A surface that mixes charged and oily side chains poses a chemical problem: a binder must cover the nonpolar groups without stranding charges away from water. The site on this ferrous iron transporter FeoA-like domain-containing protein was such a surface, with arginines and an aspartate lying among methionines, an isoleucine and a tyrosine.

The target sequence was: MKTLGDVAVGDSSVIVKLHGTGALRRHLMDMGLIKGTAFKVVKVAPLGDPVQITVRGYELSIRKEEAAIVEVE

The starting design, a helical minibinder of 88 residues, was: SPEEEEEIEDLVLELIWKAIDRLMKRLGVTVGQLSEADLENLLRRERRAIVREVARKLGVSEKLTRRMYDEAMRGLMSAYREWIARNR

Backbone model:
């Protein structure tokens, strides 16, 4: 499974599916990270956490645990 | 059932964000440029159509779907207000 955490800096992808359950999943959905959403990875901190992406014209910081449940194209 | 409610919520939020995307495109703005009132008005305007579509697609009652929509709306509005506070 390719995840958001696997996307290189400067690359774009599209969300295929959110895995997991509960509050972590719901938080991502509340922020608009749903199936079919395009995003671009802008920056990755050392050790891969956090990952900064742009989506819908705004920037989000995605924790490593969050990135791991986001399946991408 | 908890699984049924999760499916409803997921589809509701998917359709909500698609409606937001359409509004952003129509107005030529990003989500951060929408006012809280614009977003709330959109979600109230879209409620009936989204509830009907979700209930139809999943074969569930509109009553349950309306409840799940209102819960999803509250969560999304809370997240939006929190994002605005962090970003001015």
């Amino acid at each position: 499974m390719k995840t958001l955490g696997d996307v290189a800096v400067g690359d774009s992808s599209v969300i295929v599916k959110l895995h997991g359950t509960g509050a972590l999943r719901r938080h991502l959905m509340d922020m608009g990270l749903i199936k079919g959403t395009a995003f671009k990875v802008v920056k990755v901190a050392p050790l891969g956490d956090p990952v900064q992406i742009t989506v819908r014209g705004y920037e989000l910081s995605i924790r490593k645990e969050e990135a791991a449940i986001v399946e991408v194209e | 059932s908890p699984e049924e409610e999760e499916e409803i919520e997921d589809l509701v939020l998917e359709l909500i964000w698609k409606a937001i995307d359409r509004l952003m495109k129509r107005l030529g703005v990003t989500v951060g440029q929408l006012s809280e009132a614009d977003l709330e008005n959109l979600l109230r305007r879209e409620r009936r159509a989204i509830v009907r579509e979700v209930a139809r697609k999943l074969g569930v009652s509109e009553k349950l779907t309306r409840r799940m929509y209102d819960e999803a709306m509250r969560g999304l509005m809370s997240a939006y207000r929190e994002w605005i506070a962090r970003n001015r």

All structures and binding effects came from computational models of the complex and were not measured. Each mutant was built on the best design so far and compared with it.

The mutation V31F altered a binder loop valine that rested against target Y58. Computed binding went up, and the mutation was kept. F31 still lay against Y58, and its backbone now hydrogen-bonded to that of target R56, while binder A79 met target D30. The larger side chain may have seated the loop more favorably.

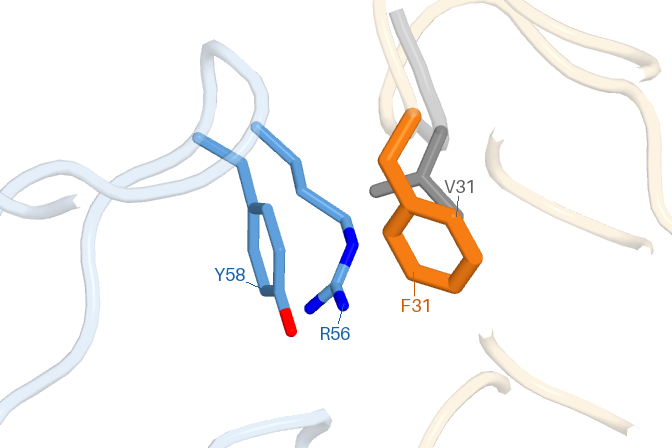
V31F is shown with target R56 and Y58, with the old side chain in gray, the new one in orange and target residues in blue. Each close-up shows one of several predicted models, with close polar atoms joined by dashes; the text counts only contacts that most of the models share.

D10E+E14L+M24A changed helix 1, where D10 paired with target R25 and touched M29, E14 lay against target I34, and M24 against target R56. The mutant was predicted to be neutral and was set aside. E10 kept the salt bridge and L14 the I34 contact. A24 made no lasting contact, and binder E9 took over touching M29. Either the changes mattered little or their effects cancelled.

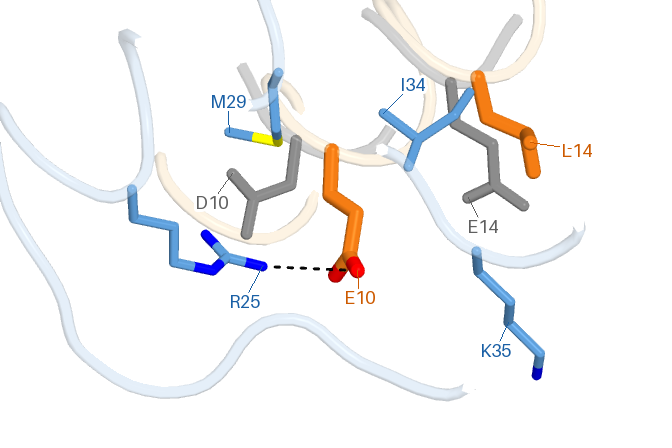
D10E and E14L are shown with target R25, M29, I34 and K35.

E6L replaced a helix 1 glutamate that, in this model, only grazed target T21, G22 and R25. Computed binding was essentially unchanged, and E6 stayed. Leucine merely brushed T21 and R25, so one marginal contact had apparently been exchanged for another.

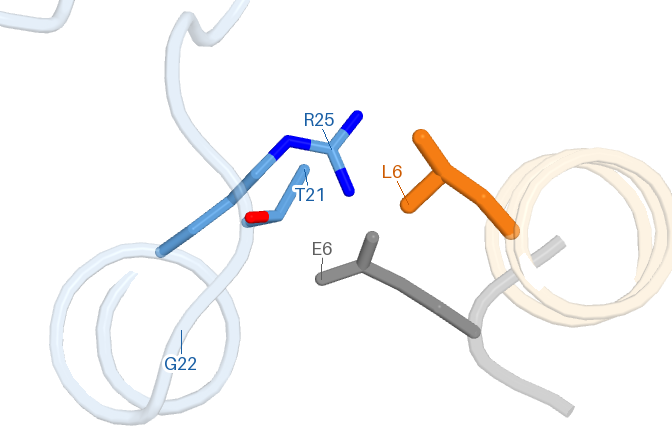
E6L is shown with target T21, G22 and R25.

M24E put an acid in place of the methionine lying against target R56. The mutant ranked lower and was discarded. Despite the opposite charges, E24 formed no stable contact with the arginine. Lost packing seemed an incomplete explanation, since the mutant containing M24A had tolerated that loss, so the added charge itself may have been unfavorable.

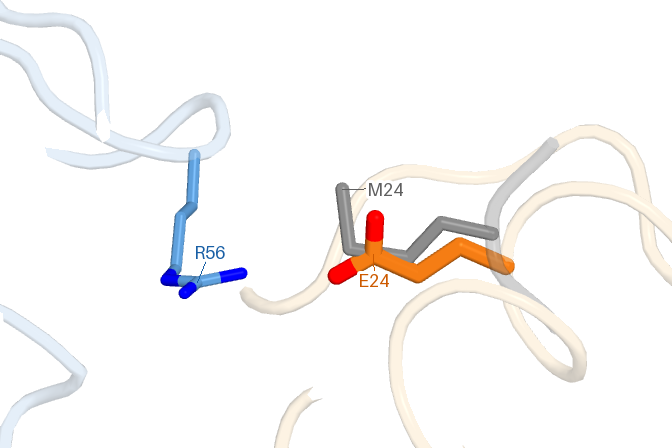
M24E is shown with target R56.

G75E added a side chain to a helix 3 glycine just within reach of target R26 and D30. It was predicted to be deleterious and was dropped. E75 sat close to the negative D30, and binder E71 lost its backbone hydrogen bond to R26 while binder A79 left D30. Repulsion between the carboxylates probably disturbed this stretch of helix.

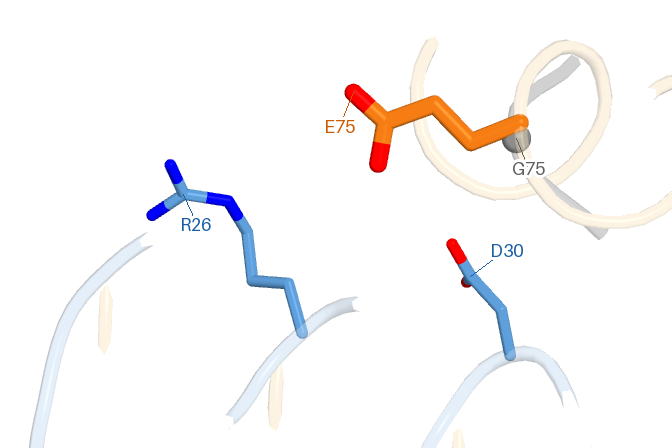
G75E is shown with target R26 and D30.

W17Y exchanged aromatic residues in helix 1. The tryptophan hydrogen-bonded to the backbone of target M29 and touched target D30, M31, G32, I34 and R56. Computed binding went down sharply, so W17 was retained. Tyrosine bonded to the D30 backbone instead and no longer reached M31. Its single ring presumably could not reproduce the breadth and hydrogen-bond geometry of the indole.

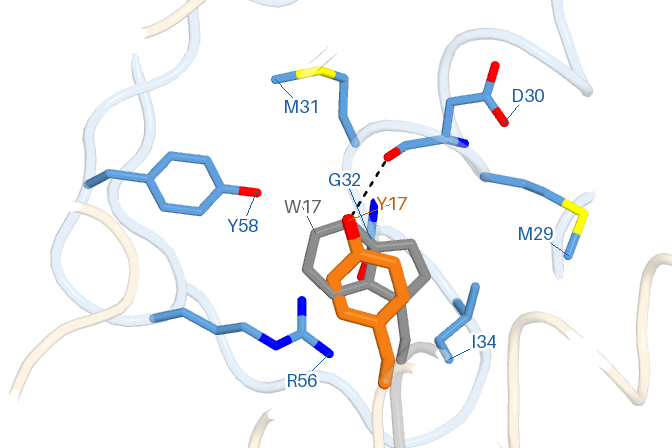
W17Y is shown with target M29, D30, M31, G32, I34, R56 and Y58.

E9R+D21E+G32I changed two helix 1 acids, E9 and D21, which formed salt bridges with target R26 and R56 respectively, and a binder loop glycine that skimmed target Y58. This mutant ranked lower and was not kept. E21 preserved its salt bridge and I32 made little contact, but R9 placed a positive charge beside R26. Binder E71 and A79 also lost their contacts. Repulsion was a plausible cause, although no mutation was tested alone.

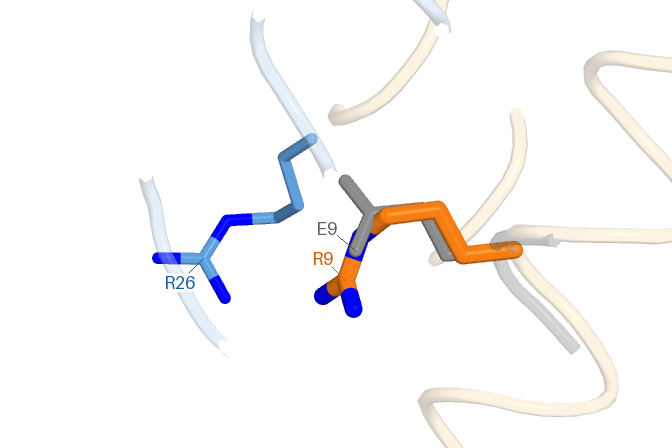
E9R is shown with target R26.

L13Y replaced a helix 1 leucine that leaned on target M29. It was predicted to be strongly beneficial, and the mutant became the best design so far. Y13 lay against both M29 and target D30 and hydrogen-bonded to the latter, as did the backbone of binder L76. Binder E6 and E9 gained packing while D10 and E14 lost some. Tyrosine probably suited this spot because its ring could cover the methionine while its hydroxyl served the neighboring aspartate.

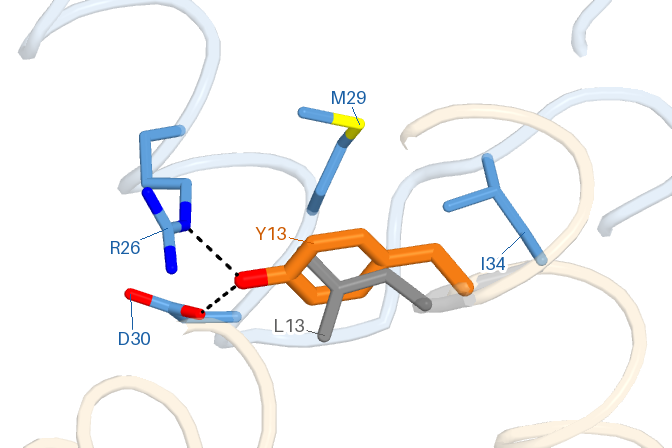
L13Y is shown with target R26, M29, D30 and I34.

G75S returned to the helix 3 glycine, which now only brushed target D30. The mutant ranked about level, and glycine stayed. S75 touched target R26 and hydrogen-bonded to D30. A small, uncharged side chain seemed to fit where glutamate had not, although its added contacts brought no clear gain.

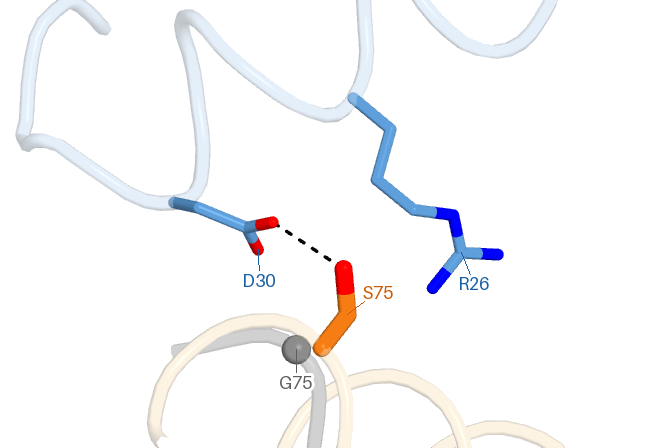
G75S is shown with target R26 and D30.

S78E changed a helix 3 serine that had no persistent contact with the target. Computed binding held steady, and the mutation was not adopted. Glutamate found no partner either, which probably explained why the charge was tolerated.

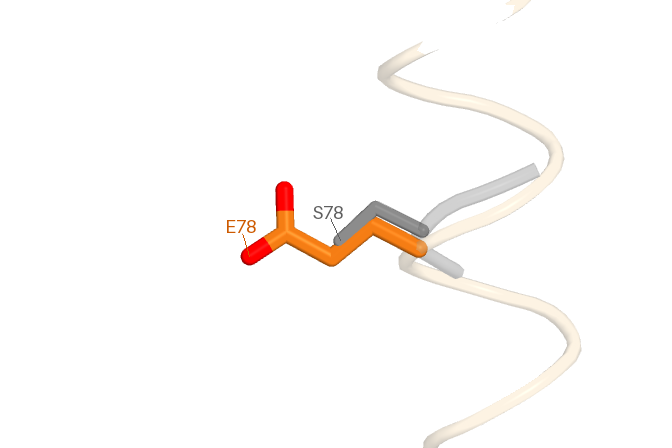
S78E is shown, with no target residue near enough to be drawn.

D21F substituted an aromatic ring for the aspartate that touched target R56 and formed a salt bridge with it. The mutant ranked far lower and was rejected. F21 still touched R56 but could not pair with its charge. Binder W17 and F31 lost their contacts with R56, and binder T30 left target G57. The salt bridge may therefore have positioned the arginine for several partners.

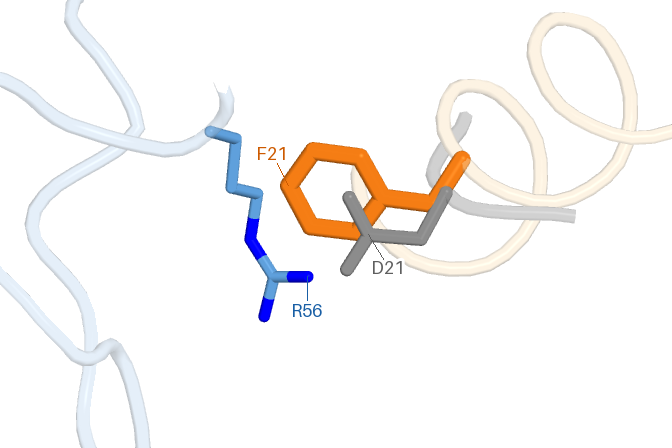
D21F is shown with target R56.

E14K+F31I+A79D spanned three parts of the binder. E14 grazed target I34, F31 touched target Y58 and bonded to the R56 backbone, and A79 rested on target D30. Computed binding went down, and none of the mutations was carried forward. K14 remained peripheral, I31 kept Y58 but lost the backbone bond, and D79 hydrogen-bonded to target H27 while crowding D30 with a like charge. Either that repulsion or the altered loop could have contributed.

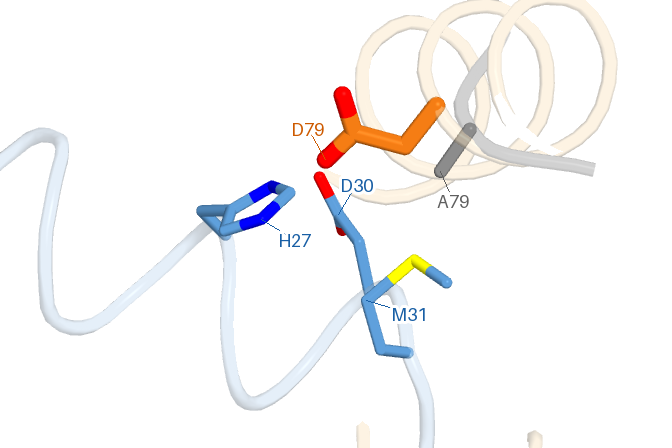
A79D is shown with target H27, D30 and M31.

Y13W+L76A+A79V changed binder residues surrounding target D30: Y13 and the L76 backbone hydrogen-bonded to it, and A79 lay against it. The combination was predicted to be strongly deleterious and was discarded. W13 and V79 maintained packing, but both hydrogen bonds disappeared, as did one from binder W83 to the backbone of target E59. Covering D30 without satisfying its polar groups was probably costly, though the blame could not be assigned to one mutation.

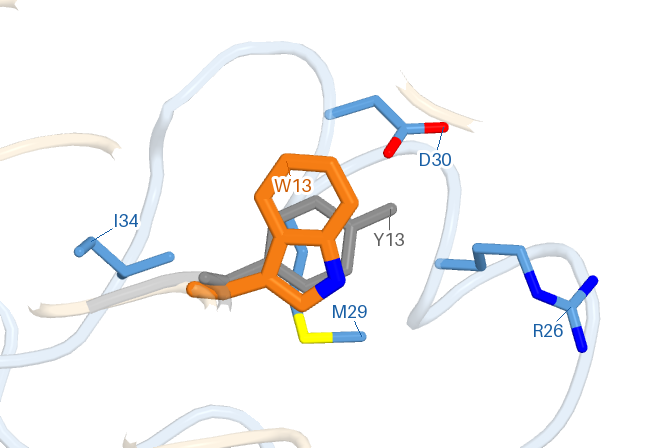
Y13W is shown with target R26, M29, D30 and I34.

E6I+Y13S+D21A replaced the acids now paired with target R25 and R56, along with the tyrosine over target M29 and D30. The mutant ranked lower, leaving the best design so far unchanged. I6 and S13 made only glancing contacts, A21 made no stable one, and binder L76 lost its bond to D30. Any of these losses might have mattered.

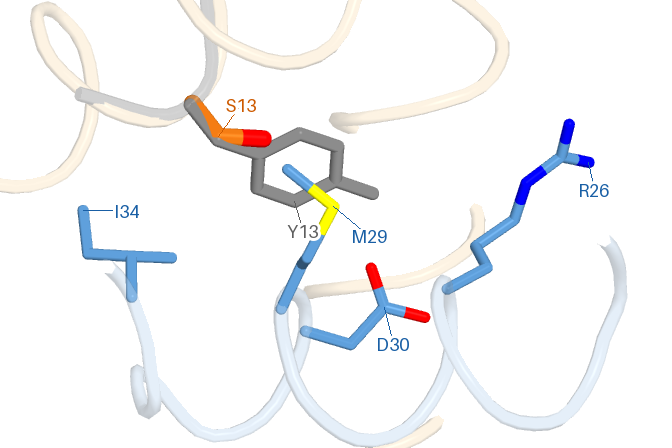
Y13S is shown with target R26, M29, D30 and I34.

E6K+E14D+L76R altered the glutamate paired with target R25, another at the edge of target I34, and the leucine whose backbone bonded to target D30. Computed binding went down steeply, and the mutant was dropped. The binder could not be placed reliably on the target, so no contacts were available to explain the result.

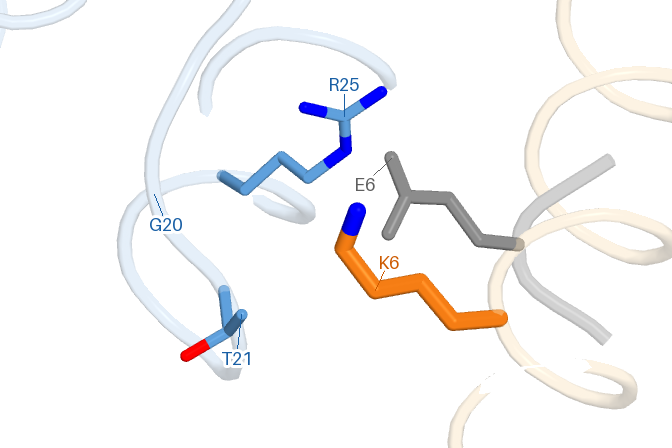
E6K is shown with target G20, T21 and R25.

Y13K put a positive side chain in place of the ring that covered target M29 and bonded to D30. It was predicted to be deleterious, so Y13 remained. K13 touched M29 and formed a salt bridge with D30, but binder E6 and E9 lost theirs with target R25 and R26. The new ion pair apparently did not make up for the missing ring and the disturbed neighbors.

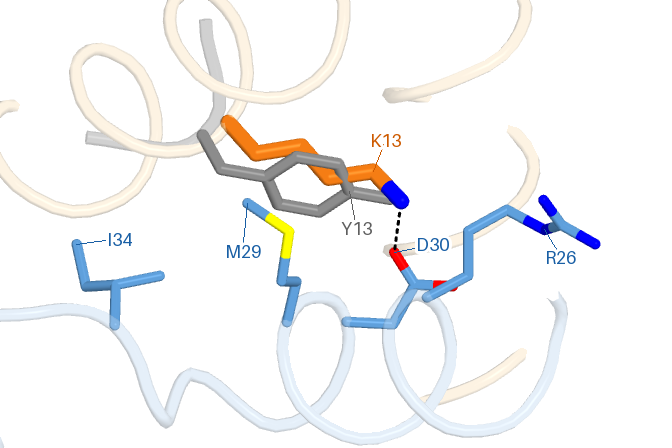
Y13K is shown with target R26, M29, D30 and I34.

M24S+T30S+G75S introduced serines where M24 touched target R56, the loop residue T30 touched target G57, and G75 brushed target D30. Computed binding went up, and all three were kept. S24 made no lasting contact, S30 stayed against G57, and S75 again touched target R26 and hydrogen-bonded to D30. Binder L76 gained packing against D30, while F31 lost its backbone bond to R56. Because G75S alone had made the same contacts with a neutral result, the contacts did not explain the gain, which belonged to the combination.

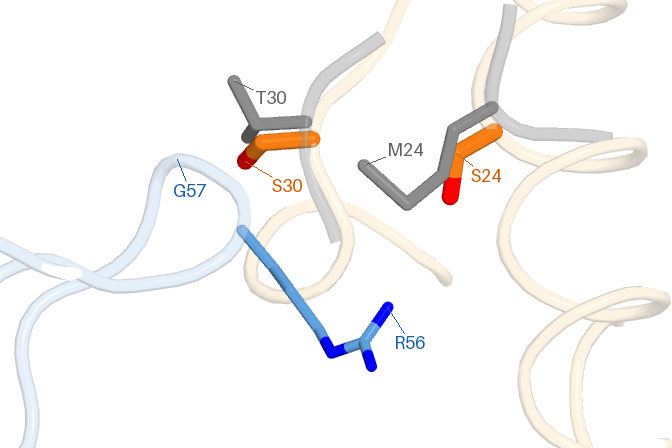
T30S and M24S are shown with target R56 and G57.

The best design overall carried L13Y+M24S+T30S+V31F+G75S. It ranked far higher than the starting design, and its interface was predicted with confidence.

Its sequence was: SPEEEEEIEDLVYELIWKAIDRLSKRLGVSFGQLSEADLENLLRRERRAIVREVARKLGVSEKLTRRMYDEAMRSLMSAYREWIARNR

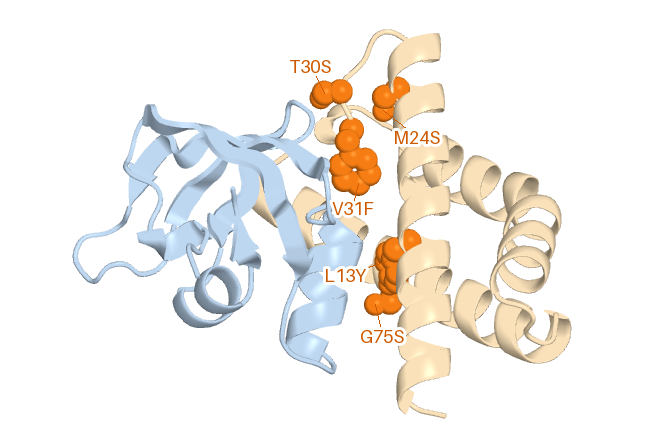
The whole final complex is shown with the target in pale blue, the binder in pale orange and the side chains that differ from the start as orange spheres.

The predictions favored a binder built around two aromatic residues that could also donate hydrogen bonds. Tryptophan at position 17 spanned target M31, G32, I34 and R56 and bonded to the M29 backbone, while tyrosine at position 13 covered target M29 and bonded to D30. Around them, binder acids faced the target's arginines: E6 and D10 at R25, E9 at R26, and D21 at R56. The case for an acid was strongest at position 21, whereas position 6 had tolerated leucine before Y13 was introduced. Binder F31, preferred over valine, joined W83 against target Y58.

Near target D30, the models favored uncharged partners, with glycine or serine at binder position 75 and with L76 and A79 retained. They argued against placing an acid beside D30, exchanging W17 for tyrosine, or giving up Y13 or the salt bridge at position 21. Less certainly, since the evidence came from combined mutations, they also argued against positive charges facing target R25 and R26.